The binder, a nanobody, covers a largely hydrophobic face of β-strands and their bordering loops. The target is an AraC-type arabinose-binding/dimerisation domain-containing protein from a marine metagenome.

Target sequence: MFLIDRVKFPFNLTLHKILVSDLDDLHDHPWNYSTLILKGGYWEHTVNGKHWCGPGHFRICKAKDLHRLELSKDKDGKDIPCWSLFFMGKHQHDWGFVKNGEWINNKKYLKEKYD

Starting nanobody: QVQLVESGGGLVQAGGSLRLSCAASGRTSNILFLGWFRQAPGKEREIVGAILGDEDELYYADSVRGRVTISRDYAQNTVYLQMNSLKPEDTAVYYCAALVNSPNSGGDEDRRYLYWGQGTQVTVSS

Predicted starting complex, target first:
């Protein structure tokens, strides 16, 4: 389940406040995108492992790149929100998750997970 | 290519004011983000504030909200950070940063570049 507050600007620019870590399976996106982290941060999990992305971290990503984001936790075990600028490209295709080596459309994946 | 040069840092007493400048040169068209981060010793870098997009939308971090103002001088291609009511916790190196779309990229994300200045020290004494 994804919970993101967004403020949209012209030029395909959105300010994201990421409130919750991504689900366990890696996913892709329907567009190419880039991100610049302003405050907070996350562990980005990819097929090659995980790495910390903190304030000032800038990344250009392709739509097919698989990842999931894991927020840091405070001393009470609560997710620490991450603010980022999000620059989206043109919509190319639907997005989905990879589970057991199989790509599953987001609607099908989420239905199966929460049915 | 973009070069960013910060100036205006220094020593100031608590409650004082300071204006930082960031002069940008080079290919400065299509700036998507132009703003300031800061980093105190032993702490993670954090956003201070920025001008976003081509309509100059302003963003300020909660820690400085109400105490800082960002403005831009298009003729001199310079962004200013006016800081008032300074506190010892504002002591940090302040960095100017610019995210620039490359000319003729057509919005292609592969042609966006983030540039950083060298930083300017701000020290707020008790």
């Amino acid at each position: 389940m994804f919970l993101i507050d967004r403020v949209k600007f012209p030029f395909n620019l959105t300010l994201h406040k990421i409130l919750v870590s991504d689900l366990d399976d890696l996913h892709d996106h329907p567009w190419n995108y880039s991100t610049l982290i302003l405050k907070g941060g996350y562990w980005e999990h990819t097929v090659n492992g995980k790495h910390w992305c903190g304030p000032g971290h800038f990344r250009i990503c392709k739509a097919k790149d698989l990842h999931r984001l894991e927020l840091s936790k405070d001393k009470d075990g609560k997710d620490i929100p991450c603010w980022s600028l999000f620059f989206m490209g043109k919509h190319q295709h639907d997005w989905g998750f990879v589970k057991n080596g199989e790509w599953i459309n987001n609607k099908k994946y989420l239905k199966e997970k929460y049915d | 290519q973009v070069q960013l040069v910060e100036s205006g840092g220094g020593l100031v007493q608590a409650g004082g004011s300071l204006r930082l400048s960031c002069a940008a040169s080079g290919r400065t068209s299509n700036i998507l983000f132009l703003g300031w981060f800061r980093q105190a010793p032993g702490k993670e870098r954090e956003i201070v504030g920025a001008i976003l997009g081509d309509e100059d939308e302003l963003y300020y971090a909660d820690s400085v909200r109400g105490r800082v103002t960002i403005s831009r001088d298009y003729a001199q291609n310079t962004v200013y950070l006016q800081m008032n009511s300074l506190k010892p916790e504002d002591t940090a190196v302040y960095y100017c940063a610019a995210l620039v779309n490359s000319p003729n990229s057509g919005g292609d994300e592969d042609r966006r570049y983030l540039y950083w200045g060298q930083g300017t020290q701000v020290t707020v004494s008790s």

Numbering runs sequentially along each chain, not by an antibody scheme. Every structure and effect here is a model's prediction, untested by experiment. Each mutant alters the baseline, the best nanobody so far.

## Mutant 1

What does Leu114His do in CDR3?

It is predicted to impair binding. Leucine rests against target Phe58, whereas with histidine the model finds no reliable placement. A polar ring probably suits this hydrophobic neighbour poorly.

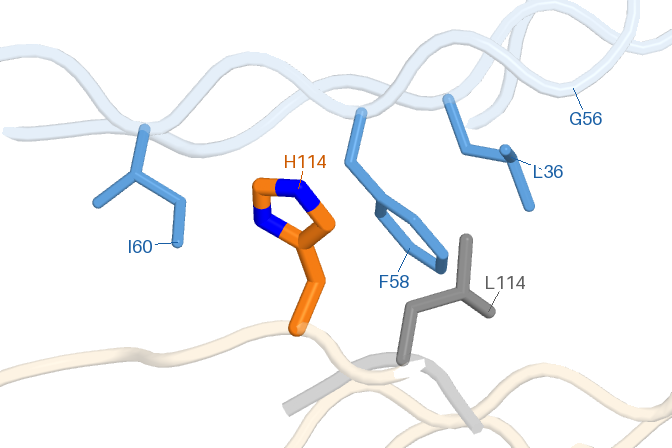
Leu114His (old side chain gray, new orange) is shown with target Leu36, Gly56, Phe58 and Ile60 (blue). The close-ups each come from a single predicted structure, whose polar contacts are dashed; the description keeps to bonds found in a majority of the models.

## Mutant 2

How does Asp110Ser in CDR3 fare?

The prediction hardly moves, so the baseline stays. Aspartate forms a salt bridge with target Lys62, while serine only grazes target Ile60. The bridge appears dispensable.

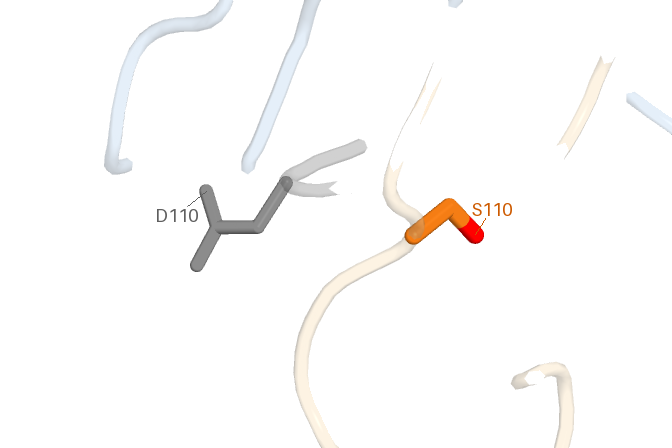
Asp110Ser is shown with the old binder laid onto the new pose.

## Mutant 3

What follows from Phe33Leu in CDR1?

Predicted binding is about level, and phenylalanine stays. Its ring lies against target Leu36, Leu38 and Leu85; leucine just brushes Leu36 and Leu85. Contacts with target Asn32, Trp52 and Pro55 also lapse. A smaller hydrophobic group nonetheless seems tolerable.

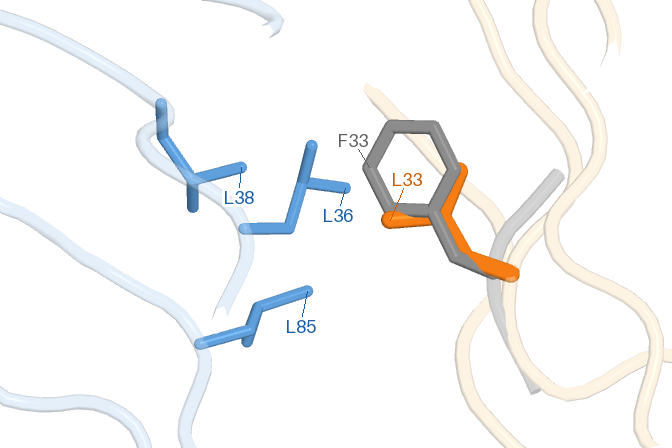
Phe33Leu is shown with target Leu36, Leu38 and Leu85.

## Mutant 4

What is the effect of Leu99Asn in CDR3?

This mutant comes out behind in the prediction. Leucine nestles against target Phe58 and Phe87; with asparagine, the arrangement becomes uncertain. The amide likely gives up water without finding hydrogen-bond partners.

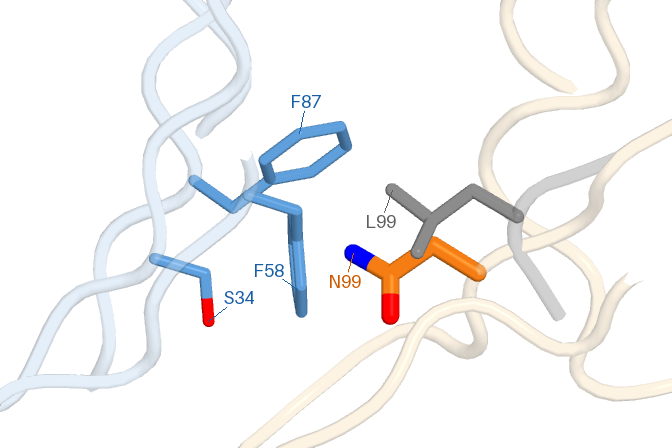
Leu99Asn is shown with target Ser34, Phe58 and Phe87.

## Mutant 5

How does CDR1 take Phe33Arg?

The mutant is less likely to bind, by the model. Phenylalanine's contacts with target Leu36, Leu38 and Leu85 give way to an unsettled complex, plausibly because leucines cannot compensate a buried charge.

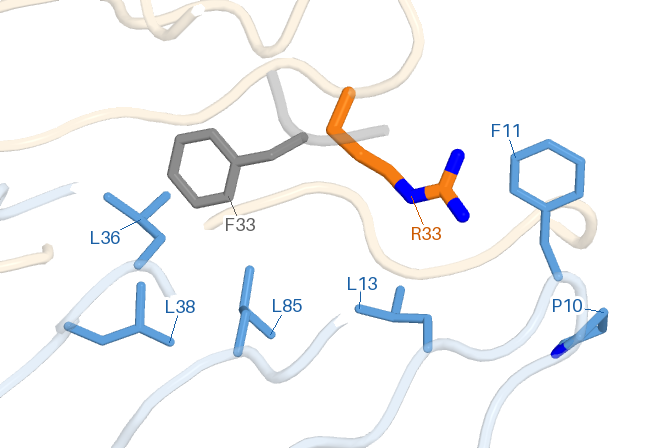
Phe33Arg, laid onto the earlier design's pose, is shown with target Leu36, Leu38 and Leu85.

## Mutant 6

What does Asp54Gly do in CDR2?

It is expected to help, and it joins the baseline. Neither residue touches the target consistently, and binder Glu109 loses contact with target Asn32, so contacts do not explain the gain. Glycine may let the loop bend more comfortably.

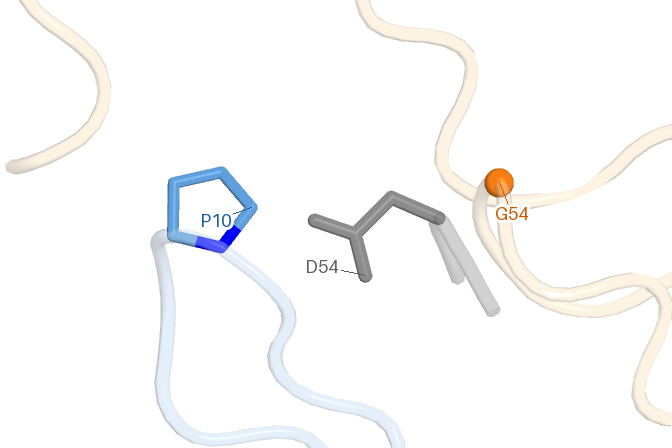
Asp54Gly is shown with target Pro10.

## Mutant 7

What comes of Phe33Tyr in CDR1?

The prediction puts it far behind. Phenylalanine fits against target Leu36, Leu38 and Leu85, but tyrosine yields no trustworthy complex. Its hydroxyl may be too polar or bulky for this patch.

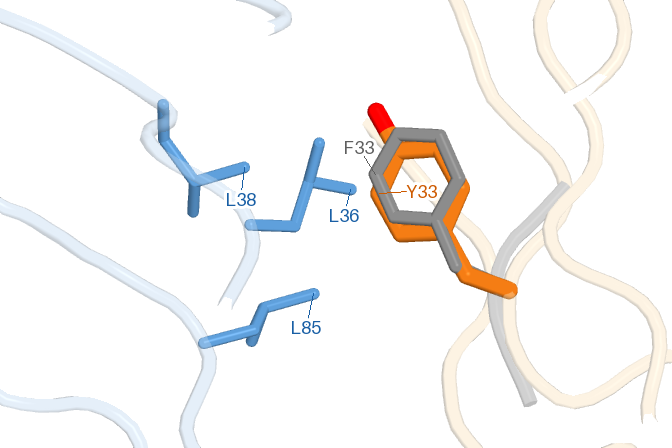
Phe33Tyr is shown with target Leu36, Leu38 and Leu85.

## Mutant 8

How does Glu57Ser + Asn104Ser + Asp108Gly + Asp110Gly, spanning CDR2 and CDR3, compare?

It draws level in the prediction and is not kept. Of the replaced residues, only Asp110 steadily touches the target in this baseline, at Asn32 and Ile60; none of the new ones does. These polar side chains seem to contribute little here.

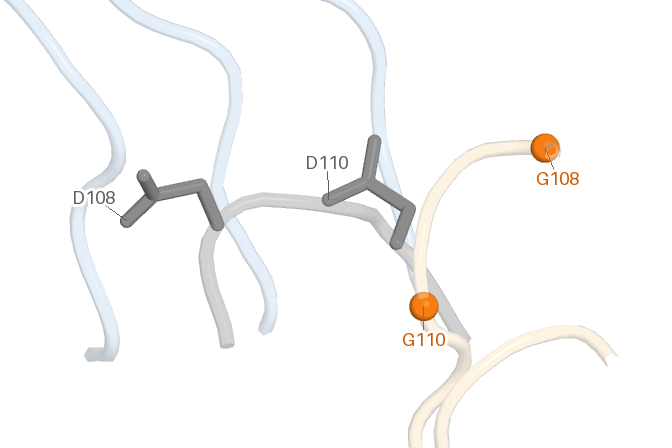
Asp110Gly and Asp108Gly are shown with the old binder laid onto the new pose.

## Mutant 9

What does Tyr59Phe do in CDR2?

It is predicted to improve binding greatly and enters the baseline. Tyrosine contacts target Leu15 and Leu38; phenylalanine keeps both and reaches Trp83. Removing the hydroxyl probably lets the ring settle into this nonpolar cluster.

Elsewhere, binder Asp62 gains a salt bridge with target Lys39, and binder Glu44 leans on target Trp52. Binder Ile47 loses its backbone hydrogen bond to target Leu38, and binder Arg112 leaves target Phe58.

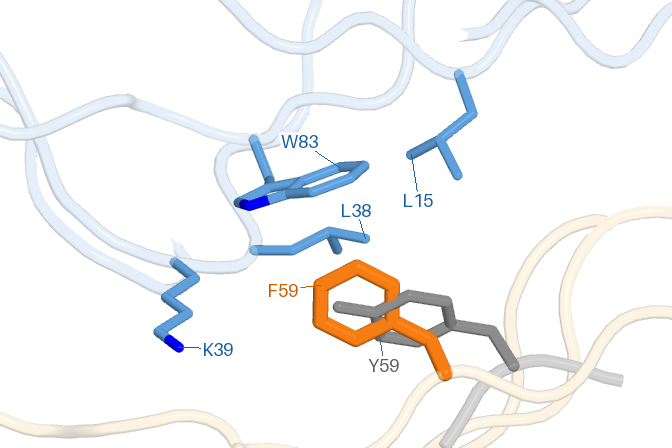
Tyr59Phe is shown with target Leu15, Leu38, Lys39 and Trp83.

## Mutant 10

What happens with Asp110Gly + Arg111Tyr + Arg112Leu + Tyr113Asp in CDR3?

The mutant is more likely to bind, by the model, and becomes the baseline. Asp110 only skims target Phe11, whereas Gly110 hydrogen-bonds through its backbone to target Ser34. Tyr111 meets target Ile60, where arginine had no lasting partner.

Like arginine, Leu112 contacts target Phe87 and hydrogen-bonds to Ser34, now through its backbone; it also lies against Ser34 and Phe58. Position 113 stays unengaged, and binder Leu99 leaves target Phe87. Backbone pairing and added hydrophobic cover may explain the gain, but no single mutation can be credited.

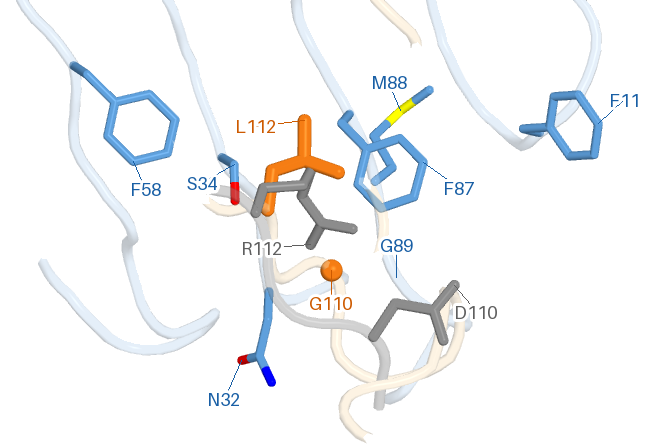
Arg112Leu and Asp110Gly are shown with target Ser34, Phe58 and Phe87.

## Mutant 11

How does Asp108Asn in CDR3 fare?

Little change in binding is expected, so aspartate remains. Both residues pair backbone to backbone with target Lys90, and asparagine also touches target Pro10. Binder Tyr111 gains a hydrogen bond to target Asn32, while binder Leu52 loses target Leu15.

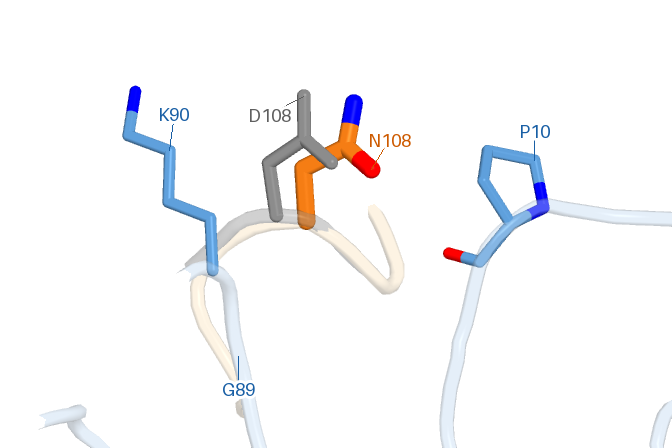
Asp108Asn is shown with target Pro10, Gly89 and Lys90.

## Mutant 12

And Asp108Lys, at the same position?

The prediction is roughly a tie, leaving the baseline in place. The backbone bond to target Lys90 survives charge reversal, suggesting that this side chain matters little.

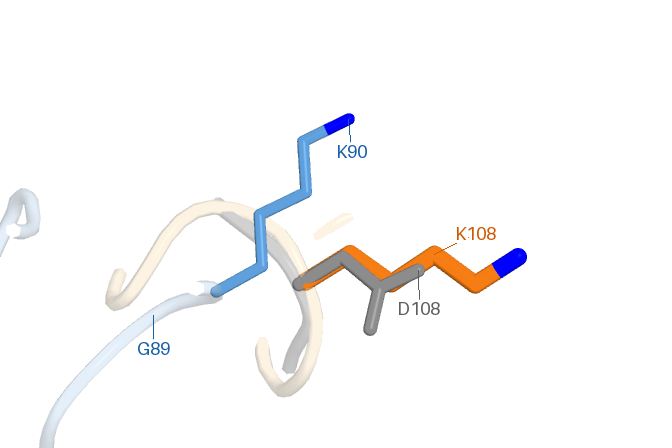
Asp108Lys is shown with target Gly89 and Lys90.

## Mutant 13

What does Leu52Gly + Glu57Ile + Gly107Ser + Gly110Ser do across CDR2 and CDR3?

It is expected to hurt badly. The binder shifts: position 52 loses target Phe9, Leu15 and Leu85, position 57 loses Phe9, and position 107 loses its light touch around Phe87. Ser110 meets target Phe87, but the backbone bonds from 110 and 112 to target Ser34 vanish. Binder Phe59 newly contacts target Lys39. Lost hydrophobic cover and backbone pairing may both contribute.

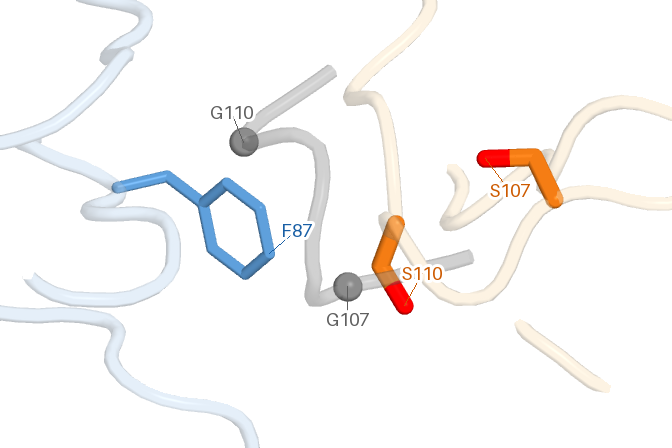
Gly110Ser and Gly107Ser are shown with target Phe87, the old binder laid onto the new pose.

## Mutant 14

How does Phe33Tyr fare on the current baseline?

It is predicted to impair binding, though less sharply than before. Tyrosine retains phenylalanine's partners, target Leu36, Leu38 and Leu85, so contacts alone do not explain the loss. Burying the hydroxyl is a plausible cost.

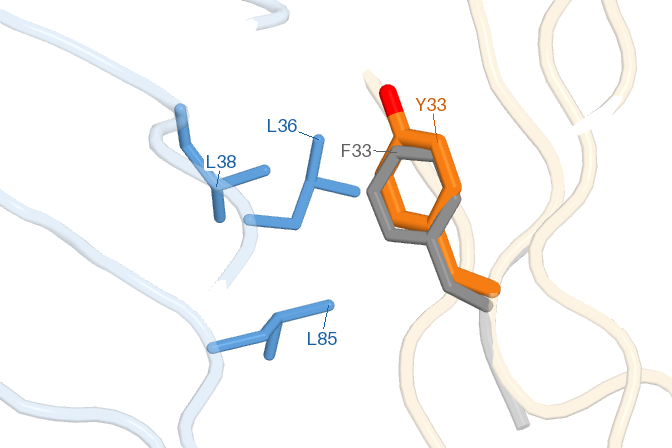
Phe33Tyr is shown with target Leu36, Leu38 and Leu85.

## Mutant 15

What results from Gly53Tyr + Gly107Met + Gly110Leu + Tyr111Gln in CDR2 and CDR3?

This mutant falls far behind in the prediction. Positions 53 and 107 lose their faint target contacts, and position 111 loses target Ile60. Leu110 lies against target Tyr33, Ser34 and Phe87 but lacks glycine's backbone bonds.

Binder Leu52 trades target Leu15 and Leu85 for Leu13, binder Phe37 leaves target Pro55, and binder Leu99 regains target Phe87. Bulk in place of glycines may distort the loops, though the individual effects cannot be separated.

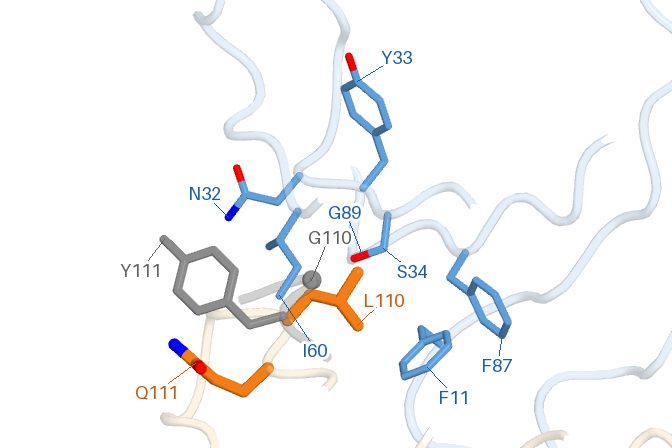
Gly110Leu and Tyr111Gln are shown with target Tyr33, Ser34, Ile60 and Phe87.

## What the predictions favor

The best design is mutant 10, carrying Asp54Gly + Tyr59Phe + Asp110Gly + Arg111Tyr + Arg112Leu + Tyr113Asp. It is far ahead of the start in predicted binding, with a confidently modelled interface.

Final nanobody: QVQLVESGGGLVQAGGSLRLSCAASGRTSNILFLGWFRQAPGKEREIVGAILGGEDELFYADSVRGRVTISRDYAQNTVYLQMNSLKPEDTAVYYCAALVNSPNSGGDEGYLDLYWGQGTQVTVSS

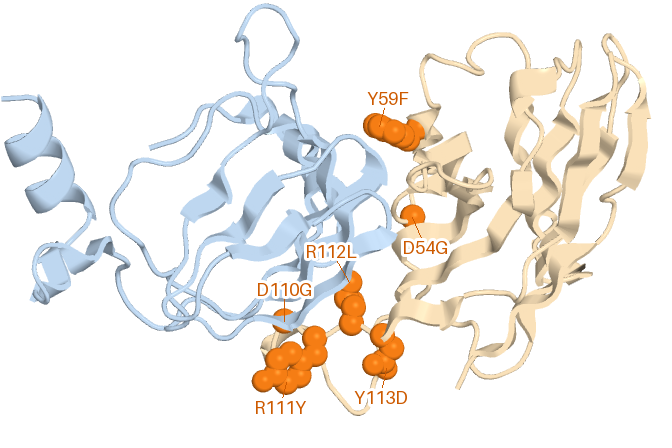
The final complex shows the target in pale blue, the binder in pale orange and side chains differing from the start as orange spheres.

The predictions favor nonpolar side chains over this target's strands: binder Phe33 against target Leu36, Leu38 and Leu85; binder Phe59 against target Leu15, Leu38 and Trp83; and binder Leu99 and Leu114 against target Leu36 and Phe58. Judging only from combined mutations, they also favor binder Leu52, Tyr111 and Leu112, with Gly110 pairing its backbone with target Ser34.

Glycine is preferred at binder position 54, while 108 tolerates either charge. The changes to avoid are hydroxyl-bearing rings at 33 and 59, arginine at 33, polar replacements at 99 and 114, and probably bulk at the loop glycines.